Editing a nanobody against an IS110-like transposase domain

The target is the Transposase IS110-like N-terminal domain-containing protein.

Target sequence: MKYVGIDVHKKMCQAAVLDEDGELLDQIRFLNEKEEIKDFAMKLLTFRDDVKAVVESTGNLWIQIHDILEKFGFEVSLSNPGKTRLIAEAKNKTDKVDAKILARLLRADMLFTCYVPGEEIRNRREFLRHRLNLVKMRTMVKNRIHSLLDKYTLRSPHNSWTKKWVA

Starting nanobody sequence: QVQLQESGGGLVQAGGSLRLSCAASGRIIRRYVMGWYRQAPGKERELVATITIDDEELYADSVRGRFTIARDNAKNTVYLQMNSLNPEDTAVYYCNAQRAASRSGDNRNYWGQGTQVTVSS

The predicted pose of the binder on its target:
Amino acid sequence: MKYVGIDVHKKMCQAAVLDEDGELLDQIRFLNEKEEIKDFAMKLLTFRDDVKAVVESTGNLWIQIHDILEKFGFEVSLSNPGKTRLIAEAKNKTDKVDAKILARLLRADMLFTCYVPGEEIRNRREFLRHRLNLVKMRTMVKNRIHSLLDKYTLRSPHNSWTKKWVA
Amino acid sequence: QVQLQESGGGLVQAGGSLRLSCAASGRIIRRYVMGWYRQAPGKERELVATITIDDEELYADSVRGRFTIARDNAKNTVYLQMNSLNPEDTAVYYCNAQRAASRSGDNRNYWGQGTQVTVSS
């Protein structure tokens, strides 16, 4: 079993790999870009052992690396940064959480992790959200057209536009 | 549990070709990341090629353009076509199967016994 902690930032990622005894095997820095993440995944495959990985990031910066690593057969958990910092302060007497701390906490089974639905489910949810936003935009446009038509109907009752024109 | 058996190794002249096969049993490999690794005498085992669960093919720089990995889910088999072989390709070649672990985050790795490839000058 290898334990991997990954600290994800906008431009850069830093990873730390521990063995089963908690010894640091490697520290790897790479760009937060598709090809660099694939090279990192290839390197993880060279350990020839089962891998547990955890990512910490802000916002949605974790999505690309999580999805790429999942395609390589790695399961990647997402840590809660606030709760992880509290644990790190209590156990390691530091408020700094880096890739090494993440890997150590992962190995010790001390992390609060979030559920991450698979890429297919997330893509389906995103399609639904986008569709709902488009429906909302369509309604706003319809209401503006109806407002203009009402203005013309009041000024020229013989020139009316039917509402089916906006459907 | 997955069991892997490599075949197709042997002696070949430099510039020649070989096709390795990795037959899987016990489980269907469709959801596995399949890989080929090699170990030359006195060297560490290295990754040669991998095929992801989405069938994306990735190669080590030393073999890109010469080797091709392929998956046949109907035969539960993975292949490595090796062309333009040179003596530096001499090694034991191992098949690997890896699947994402359950919700507990454990990954599973399975290895074949290996097949010898020897490229003569």
């Amino acid at each position: 079993m290898k334990y991997v902690g990954i600290d994800v930032h906008k431009k850069m990622c830093q990873a730390a790999v521990l063995d089963e005894d908690g010894e640091l095997l490697d520290q790897i820095r790479f760009l937060n870009e598709k090809e660099e993440i694939k090279d990192f995944a290839m390197k993880l495959l060279t350990f020839r052992d089962d891998v547990k990985a955890v990512v910490e990031s802000t916002g949605n910066l974790w999505i690309q690396i999580h999805d790429i690593l999942e395609k390589f057969g790695f399961e990647v958990s997402l840590s809660n940064p606030g709760k992880t910092r509290l644990i790190a302060e209590a156990k390691n007497k530091t408020d700094k959480v880096d890739a090494k701390i993440l890997a150590r906490l992962l190995r010790a089974d001390m992390l609060f992790t979030c559920y991450v639905p698979g890429e297919e489910i997330r893509n389906r949810r995103e399609f639904l959200r986008h569709r709902l936003n488009l429906v909302k935009m369509r309604t706003m446009v319809k209401n503006r057209i109806h407002s203009l038509l009402d203005k013309y109907t009041l000024r020229s009752p013989h020139n009316s536009w039917t509402k089916k024109w906006v459907a | 549990q997955v069991q892997l058996q490599e075949s197709g190794g042997g002696l070949v002249q430099a510039g020649g070709s070989l096709r390795l096969s990795c037959a899987a049993s016990g489980r269907i490999i469709r959801r596995y990341v399949m890989g080929w690794y090699r170990q030359a005498p006195g060297k560490e085992r290295e990754l040669v090629a991998t095929i992801t669960i989405d069938d994306e093919e990735l190669y080590a720089d030393s073999v890109r353009g010469r080797f091709t990995i392929a998956r046949d889910n109907a035969k539960n088999t993975v292949y490595l076509q090796m062309n333009s072989l040179n003596p530096e390709d001499t090694a034991v070649y191992y098949c690997n199967a890896q699947r994402a672990a359950s919700r507990s985050g454990d990954n599973r790795n399975y290895w074949g016994q290996g097949t010898q490839v020897t490229v003569s000058s």

Every structure and every binding outcome described here comes from a structure prediction model, and none has been measured.

The first candidate carries Q98->R, counting residues sequentially along the nanobody. Q98 sits in CDR3 and packs on the target's F74. It is Q98->R that is being evaluated, and the resulting binder is predicted to be tighter than the starting sequence. R98 still packs on F74 but also reaches L45 and G73, and its side chain H-bonds to the backbone of F47. The likely reason is that arginine, longer than glutamine and charged, covers more surface while keeping a polar contact. Q98->R joins the parent sequence.

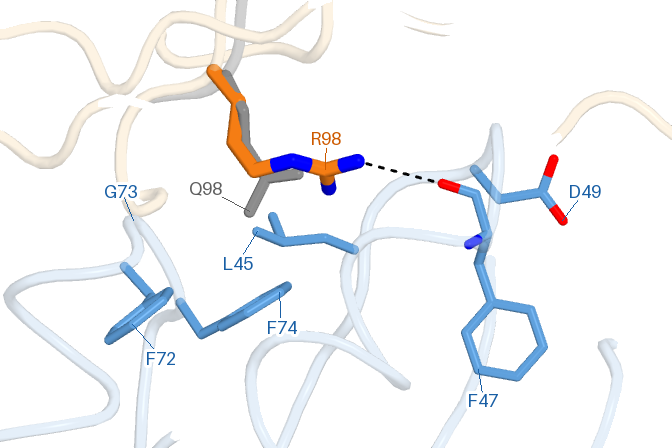
Close-up of Q98->R, with the old side chain gray, the new one orange and target residues blue, including L45, F47, G73 and F74. These views use one predicted model apiece and draw its polar contacts as dashes; some don't hold up in repeat predictions, and the text doesn't count them.

The next candidate combines T52->D in CDR2 with A100->K in CDR3. In the parent sequence, T52 packs on F72, while A100 packs on G73, F74 and E75 and shares a backbone-to-backbone H-bond with G73. The T52->D/A100->K variant is built from the parent sequence, and toward the target it is predicted to be by far the weaker binder. The model finds no dependable placement for it, so there are no new contacts to read. Putting a charge against aromatic F72 may be part of the problem, but the two edits cannot be separated. The parent sequence is unchanged.

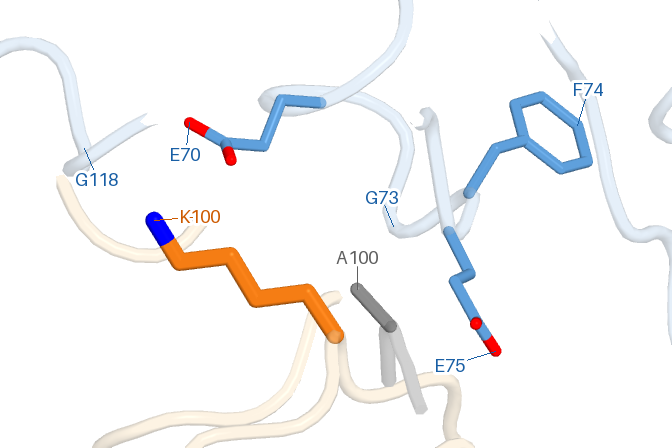
Close-up of A100->K, with target residues E70, G73, F74 and E75 among those drawn.

Now L58->F in CDR2 is paired with A101->Y in CDR3. L58 packs on M42 and F72; A101 makes only marginal contact with E75. The L58->F/A101->Y variant, modelled in complex with the target, is seemingly a stronger binder than the parent sequence. F58 keeps M42 and F72 and adds K38, while Y101 packs on E70 and E75 and H-bonds to E70. Two larger aromatic side chains plausibly fill more of the surface, though the pair does not show which matters more. Both edits are carried forward.

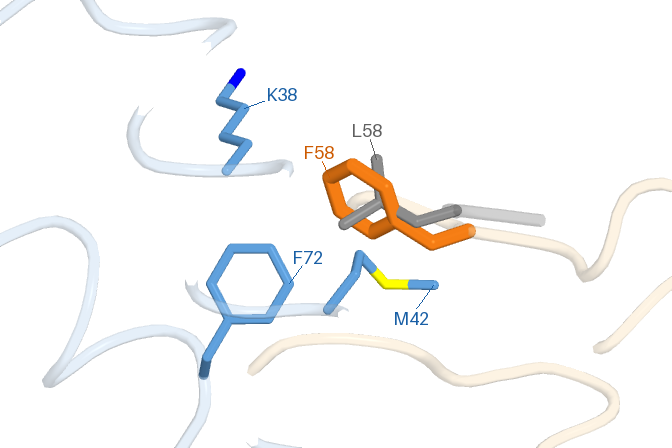
Close-up of L58->F, with target residues K38, M42 and F72.

The following candidate enlarges two positions at once: V33->W in CDR1 and I53->Y in CDR2. V33 packs on F72 and G73, and I53 packs on K71. The predicted affinity of the V33->W/I53->Y variant, set against the parent sequence, comes out far behind. Again the model gives no reliable pose, so the contacts cannot explain the loss. Crowding is a reasonable guess, since both new side chains are much bulkier than the old ones. Neither edit is kept.

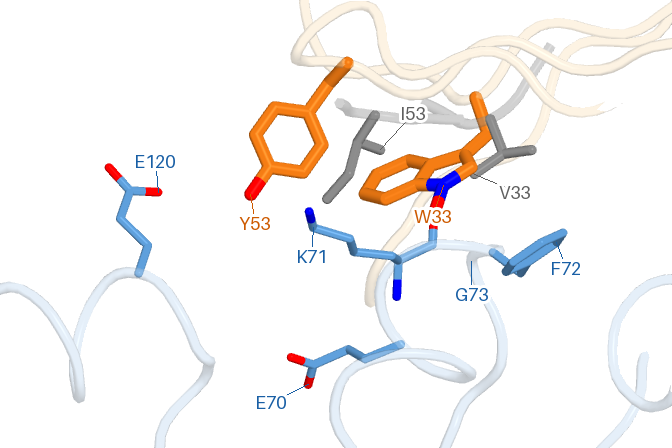
Close-up of V33->W and I53->Y, with target residues K71, F72 and G73 among those drawn.

Two CDR3 edits come next, S102->P and R108->N. S102 has no lasting contact with the target. R108 forms a salt bridge with E75 but also lies close to K52, a target residue of like charge. On the matter of S102->P/R108->N, binding is predicted to improve. P102 packs on E70, G73, F74 and E75, whereas N108 touches nothing consistently. The gain may come from the new nonpolar packing at 102, perhaps helped by removing the repulsion near K52. Both edits enter the parent sequence.

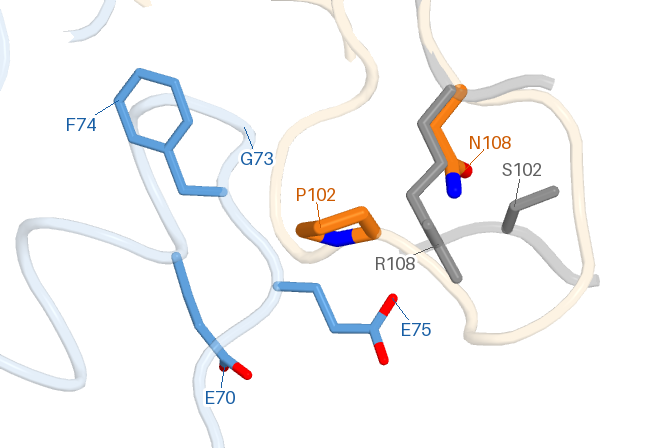
Close-up of S102->P and R108->N, with target residues E70, G73, F74 and E75.

The same loop is then tested with Y101->Q and P102->I. Y101 packs on E70 and K71 and shares a backbone-to-backbone H-bond with E70; P102 packs on E70, G73, F74 and E75. It is Y101->Q/P102->I that is being evaluated, and the resulting binder is predicted to be far looser than the parent sequence. Neither Q101 nor I102 keeps a steady contact, and nearby S104 loses its H-bond to E75. Losing the aromatic ring and the proline together probably loosens this end of the loop. The parent sequence stays as it is.

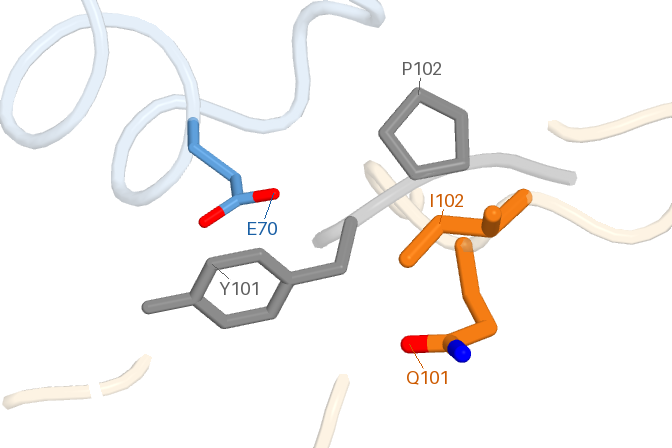
Close-up of Y101->Q and P102->I, with target residue E70.

A single edit follows, N109->H, near the end of CDR3. The side chain of N109 H-bonds to the backbone of R48 and also to D50. The N109->H variant is built from the parent sequence, and toward the target it is predicted to be neither stronger nor weaker. H109 keeps the H-bond to D50 but gives up the one to R48, and S104 loses its H-bond to E75. Histidine is polar too, which may be why it serves about equally well. The edit is not carried forward.

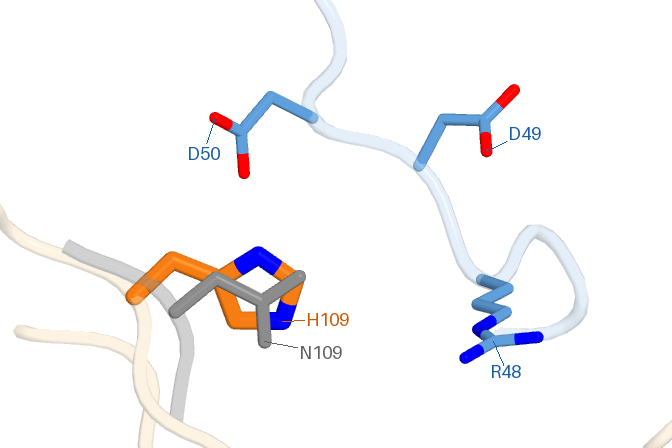
Close-up of N109->H, with target residues R48, D49 and D50.

Next, I53->F in CDR2 is joined by Y101->F in CDR3. I53 packs on K71, and Y101 has the E70 and K71 contacts described above. The I53->F/Y101->F variant, modelled in complex with the target, is seemingly a much weaker binder. F53 still packs on K71 and F101 still packs on E70, but the backbone H-bond at 101 is gone, and P102 no longer packs on E70 or G73. These changes are modest beside so large a predicted drop, so the contacts explain it only in part. The parent sequence remains.

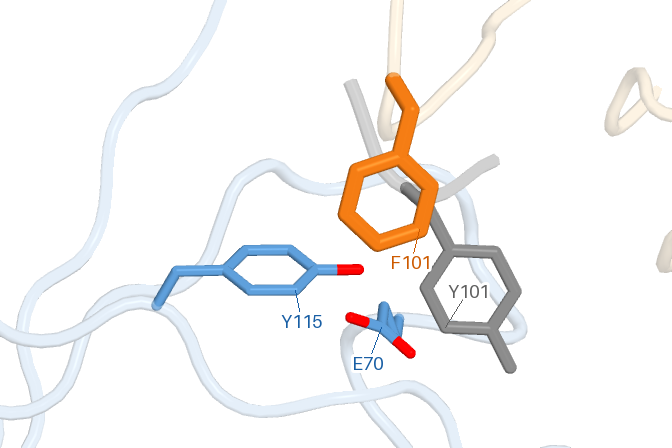
Close-up of Y101->F, with target residues E70 and Y115.

The candidate after that pairs V33->A in CDR1 with N109->P in CDR3. V33 packs on F72, and N109 makes its two H-bonds, to the backbone of R48 and to D50. The predicted affinity of the V33->A/N109->P variant, set against the parent sequence, comes out ahead. A33 still packs on F72, and P109 packs on D49. Around R48, the binder's E44 now forms a salt bridge, Y37 adds packing, and R45 makes a backbone H-bond. Pairing R48 with an acidic residue may account for some of the gain, though neither edit can be credited alone. Both are carried forward.

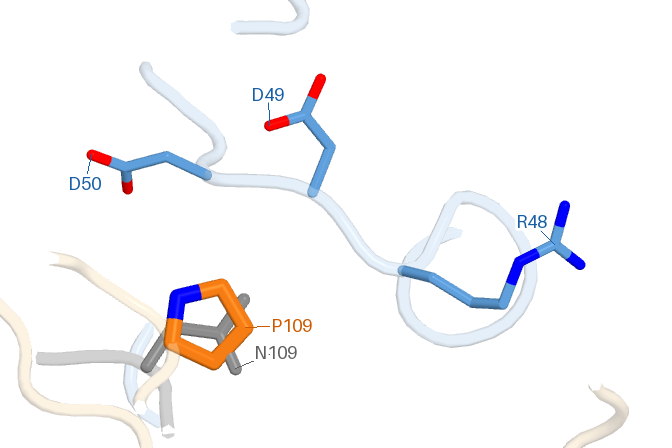
Close-up of N109->P, with target residues R48, D49 and D50.

In this new parent sequence, I53->T is tried with Y101->R. I53 packs on K71 and shares a backbone-to-backbone H-bond with it. Y101 now H-bonds to E70 and to the backbone of V76, and packs on E70, E75 and Y115. On the matter of I53->T/Y101->R, binding is predicted to be essentially unaffected. T53 keeps the backbone H-bond but not the packing. R101 forms a salt bridge with E70 and H-bonds to the backbone of V116, while N108 loses its contacts with D50. Opposite charges at 101 and E70 may make up for the lost ring. The edits are set aside.

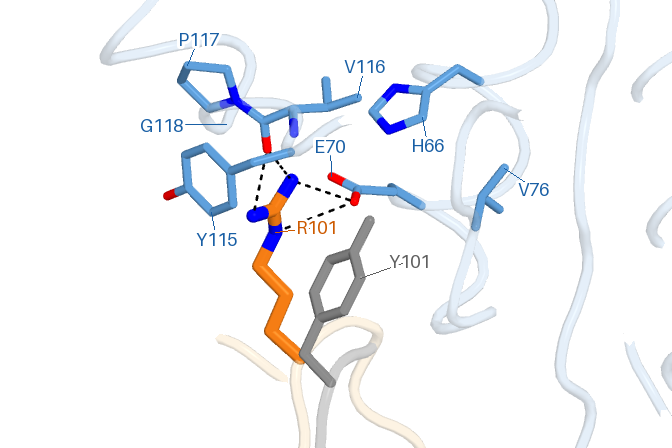
Close-up of Y101->R, with target residues E70, V76, Y115 and V116 among those drawn.

Attention turns to A33->Q in CDR1 and R98->F in CDR3. A33 packs on F72; R98 packs on L45, G73 and F74, and its side chain H-bonds to the backbone of D49. It is A33->Q/R98->F that is being evaluated, and the resulting binder is predicted to be far looser than the parent sequence. Q33 still packs on F72. F98 keeps G73 and F74 and touches D50, but loses L45 and the H-bond, which a phenylalanine side chain cannot make. That loss is a likely contributor, with the share due to Q33 unknown. The parent sequence is kept.

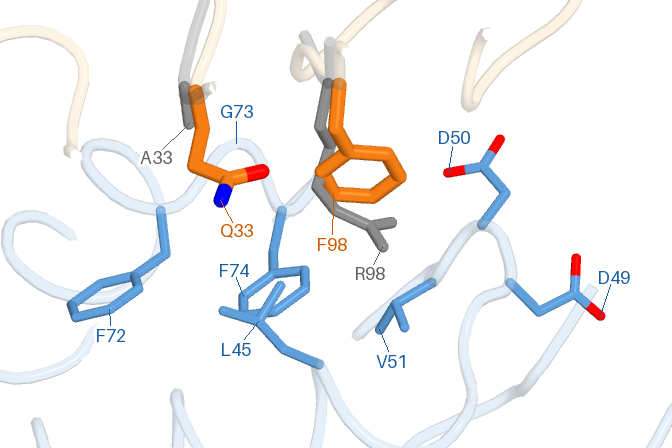
Close-up of R98->F and A33->Q, with target residues L45, D49, F72 and F74 among those drawn.

The next pair is D54->S in CDR2 and Y101->L in CDR3. D54 packs on K71 and forms a salt bridge with it, and Y101 has its contacts with E70, E75, V76 and Y115. The D54->S/Y101->L variant is built from the parent sequence, and toward the target it is predicted to be neither stronger nor weaker. S54 still packs on K71 without the salt bridge, while L101 has no steady contact at all. So many lost contacts would suggest a weaker binder, and the model's contacts do not explain why none is predicted. The parent sequence does not change.

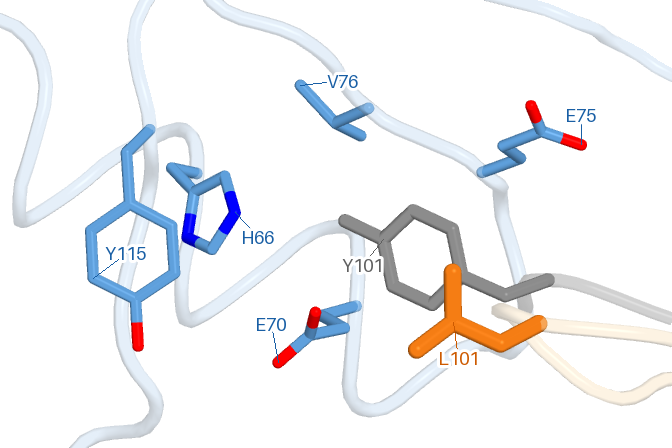
Close-up of Y101->L, with target residues E70, E75, V76 and Y115 among those drawn.

Position 33 returns with A33->I, alongside N108->Y in CDR3. A33 packs on F72. N108 packs on D50 and H-bonds to it through both backbone and side chain. The A33->I/N108->Y variant, modelled in complex with the target, is seemingly a much weaker binder. I33 still packs on F72, but Y108 only packs on D50, with both H-bonds gone. The E44 salt bridge with R48 is lost too, and R45 again sits near R48 with like charge. Bulk at either position may be disruptive, but the pair leaves open which one is to blame. Neither edit is adopted.

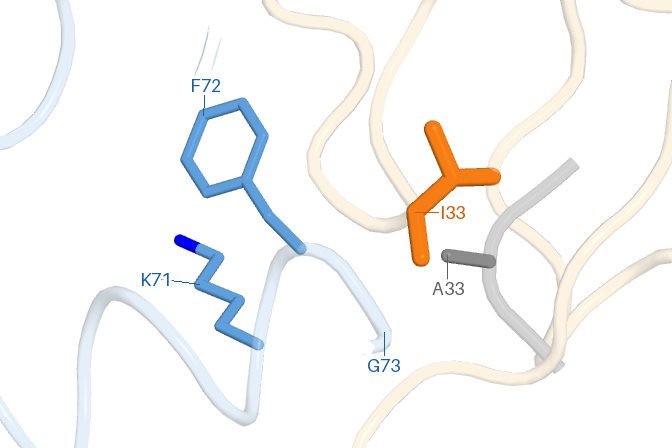
Close-up of A33->I, with target residues K71, F72 and G73.

Y101->R is now combined with P109->F, both in CDR3. Y101 has the contacts already listed, and P109 packs on D49. The predicted affinity of the Y101->R/P109->F variant, set against the parent sequence, comes out even. R101 again pairs with E70 and H-bonds to the backbone of V116, and F109 packs on R48, D49 and D50. Extra packing at 109 brings no predicted benefit here, perhaps because these target residues are charged and offer little to a nonpolar ring. The parent sequence stands.

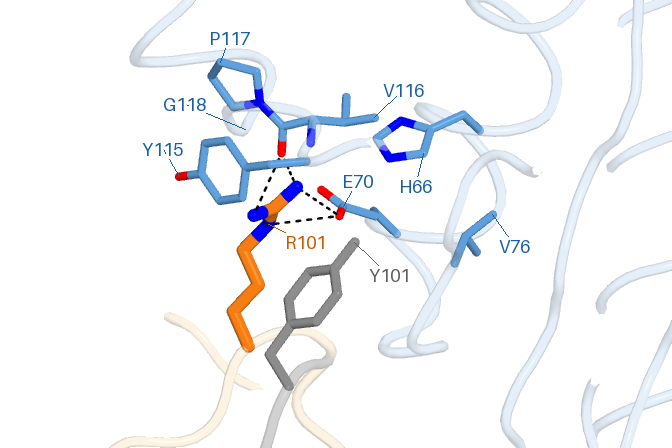
Close-up of Y101->R, with target residues H66, E70, Y115 and V116 among those drawn.

The next candidate shortens R98->G and changes T52->N in CDR2. T52 packs on K71 and F72, and R98 holds L45, G73, F74 and the backbone of D49. On the matter of T52->N/R98->G, binding is predicted to suffer. N52 keeps only F72, G98 makes only slight contact with G73, and the whole binder shifts on the target. Glycine has no side chain to replace what arginine provided, which probably contributes, although T52->N may also play a part. Neither edit is retained.

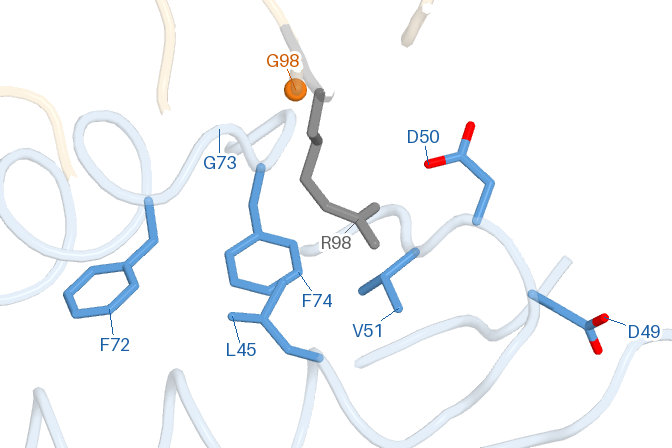
Close-up of R98->G, with target residues L45, D49, G73 and F74 among those drawn.

F58->Y in CDR2 is tested alone. F58 packs on K38, M42 and F72. It is F58->Y that is being evaluated, and the resulting binder is predicted to be about as tight as the parent sequence. Y58 keeps all three packing contacts and adds an H-bond to K38, while E56 stops packing on K38. Both side chains are aromatic and similar in size, which fits the even result. The parent sequence keeps F58.

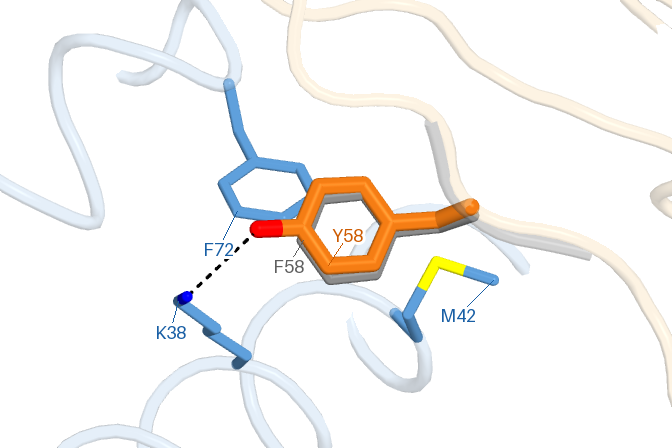
Close-up of F58->Y, with target residues K38, M42 and F72.

The last candidate joins T52->K in CDR2 with N108->P in CDR3. T52 packs on K71 and F72, and N108 packs on D50 and makes its two H-bonds there. The T52->K/N108->P variant is built from the parent sequence, and toward the target it is predicted to be by far the weaker binder. K52 still packs on K71 and F72, but P108 only packs on D50, and A100 loses its contacts with G73. A positive lysine against K71 and the missing H-bonds at 108 are both plausible causes. Neither edit is kept.

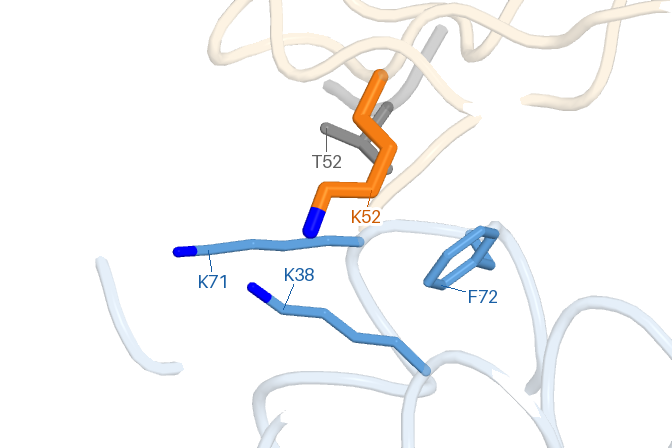
Close-up of T52->K, with target residues K38, K71 and F72.

The overall best is therefore the parent sequence set by V33->A/N109->P, which also carries Q98->R, L58->F, A101->Y, S102->P and R108->N. It is predicted to bind far more strongly than the starting sequence.

Final nanobody sequence: QVQLQESGGGLVQAGGSLRLSCAASGRIIRRYAMGWYRQAPGKERELVATITIDDEEFYADSVRGRFTIARDNAKNTVYLQMNSLNPEDTAVYYCNARRAYPRSGDNNPYWGQGTQVTVSS

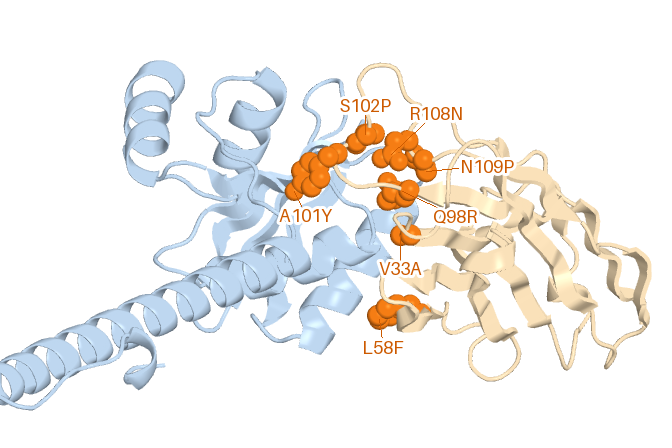
The whole final complex, with the target pale blue, the binder pale orange and the side chains that differ from the start shown as orange spheres.

What this target wants, as far as the predictions show, is a binder that covers a nonpolar patch and answers the charges around it. The patch is M42, L45, F72 and F74. At 58 the predictions favor an aromatic side chain, with phenylalanine and tyrosine about equal. At 98 they favor arginine, which combines packing with an H-bond; phenylalanine and glycine both fare worse, though each was tested beside another edit.

Position 33, against F72, seems to want something small. Alanine is in the best design, while tryptophan, glutamine and isoleucine all appear in weaker pairs. Threonine at 52 is also best left alone, since aspartate, asparagine and lysine all fare worse in pairs. At 108, asparagine with its H-bonds to D50 looks preferable to tyrosine or proline, with the same caution.

The target's basic residues call for acidic partners: E56 for K38, E44 for R48 and D54 for K71. The D54 salt bridge may be dispensable, since serine was tolerated beside Y101->L. On the acidic side, E70 can be met by tyrosine or arginine at 101. That position is hard to read, because leucine was tolerated in the later parent sequence, while glutamine and phenylalanine came in much weaker pairs in an earlier one. Proline at 102 is favored, and 109 is permissive.

The things to avoid are bulk at 33, a positive charge at 52 facing K71, and the loss of arginine at 98. Most of these lessons rest on paired edits, so testing each change alone would be the natural next step.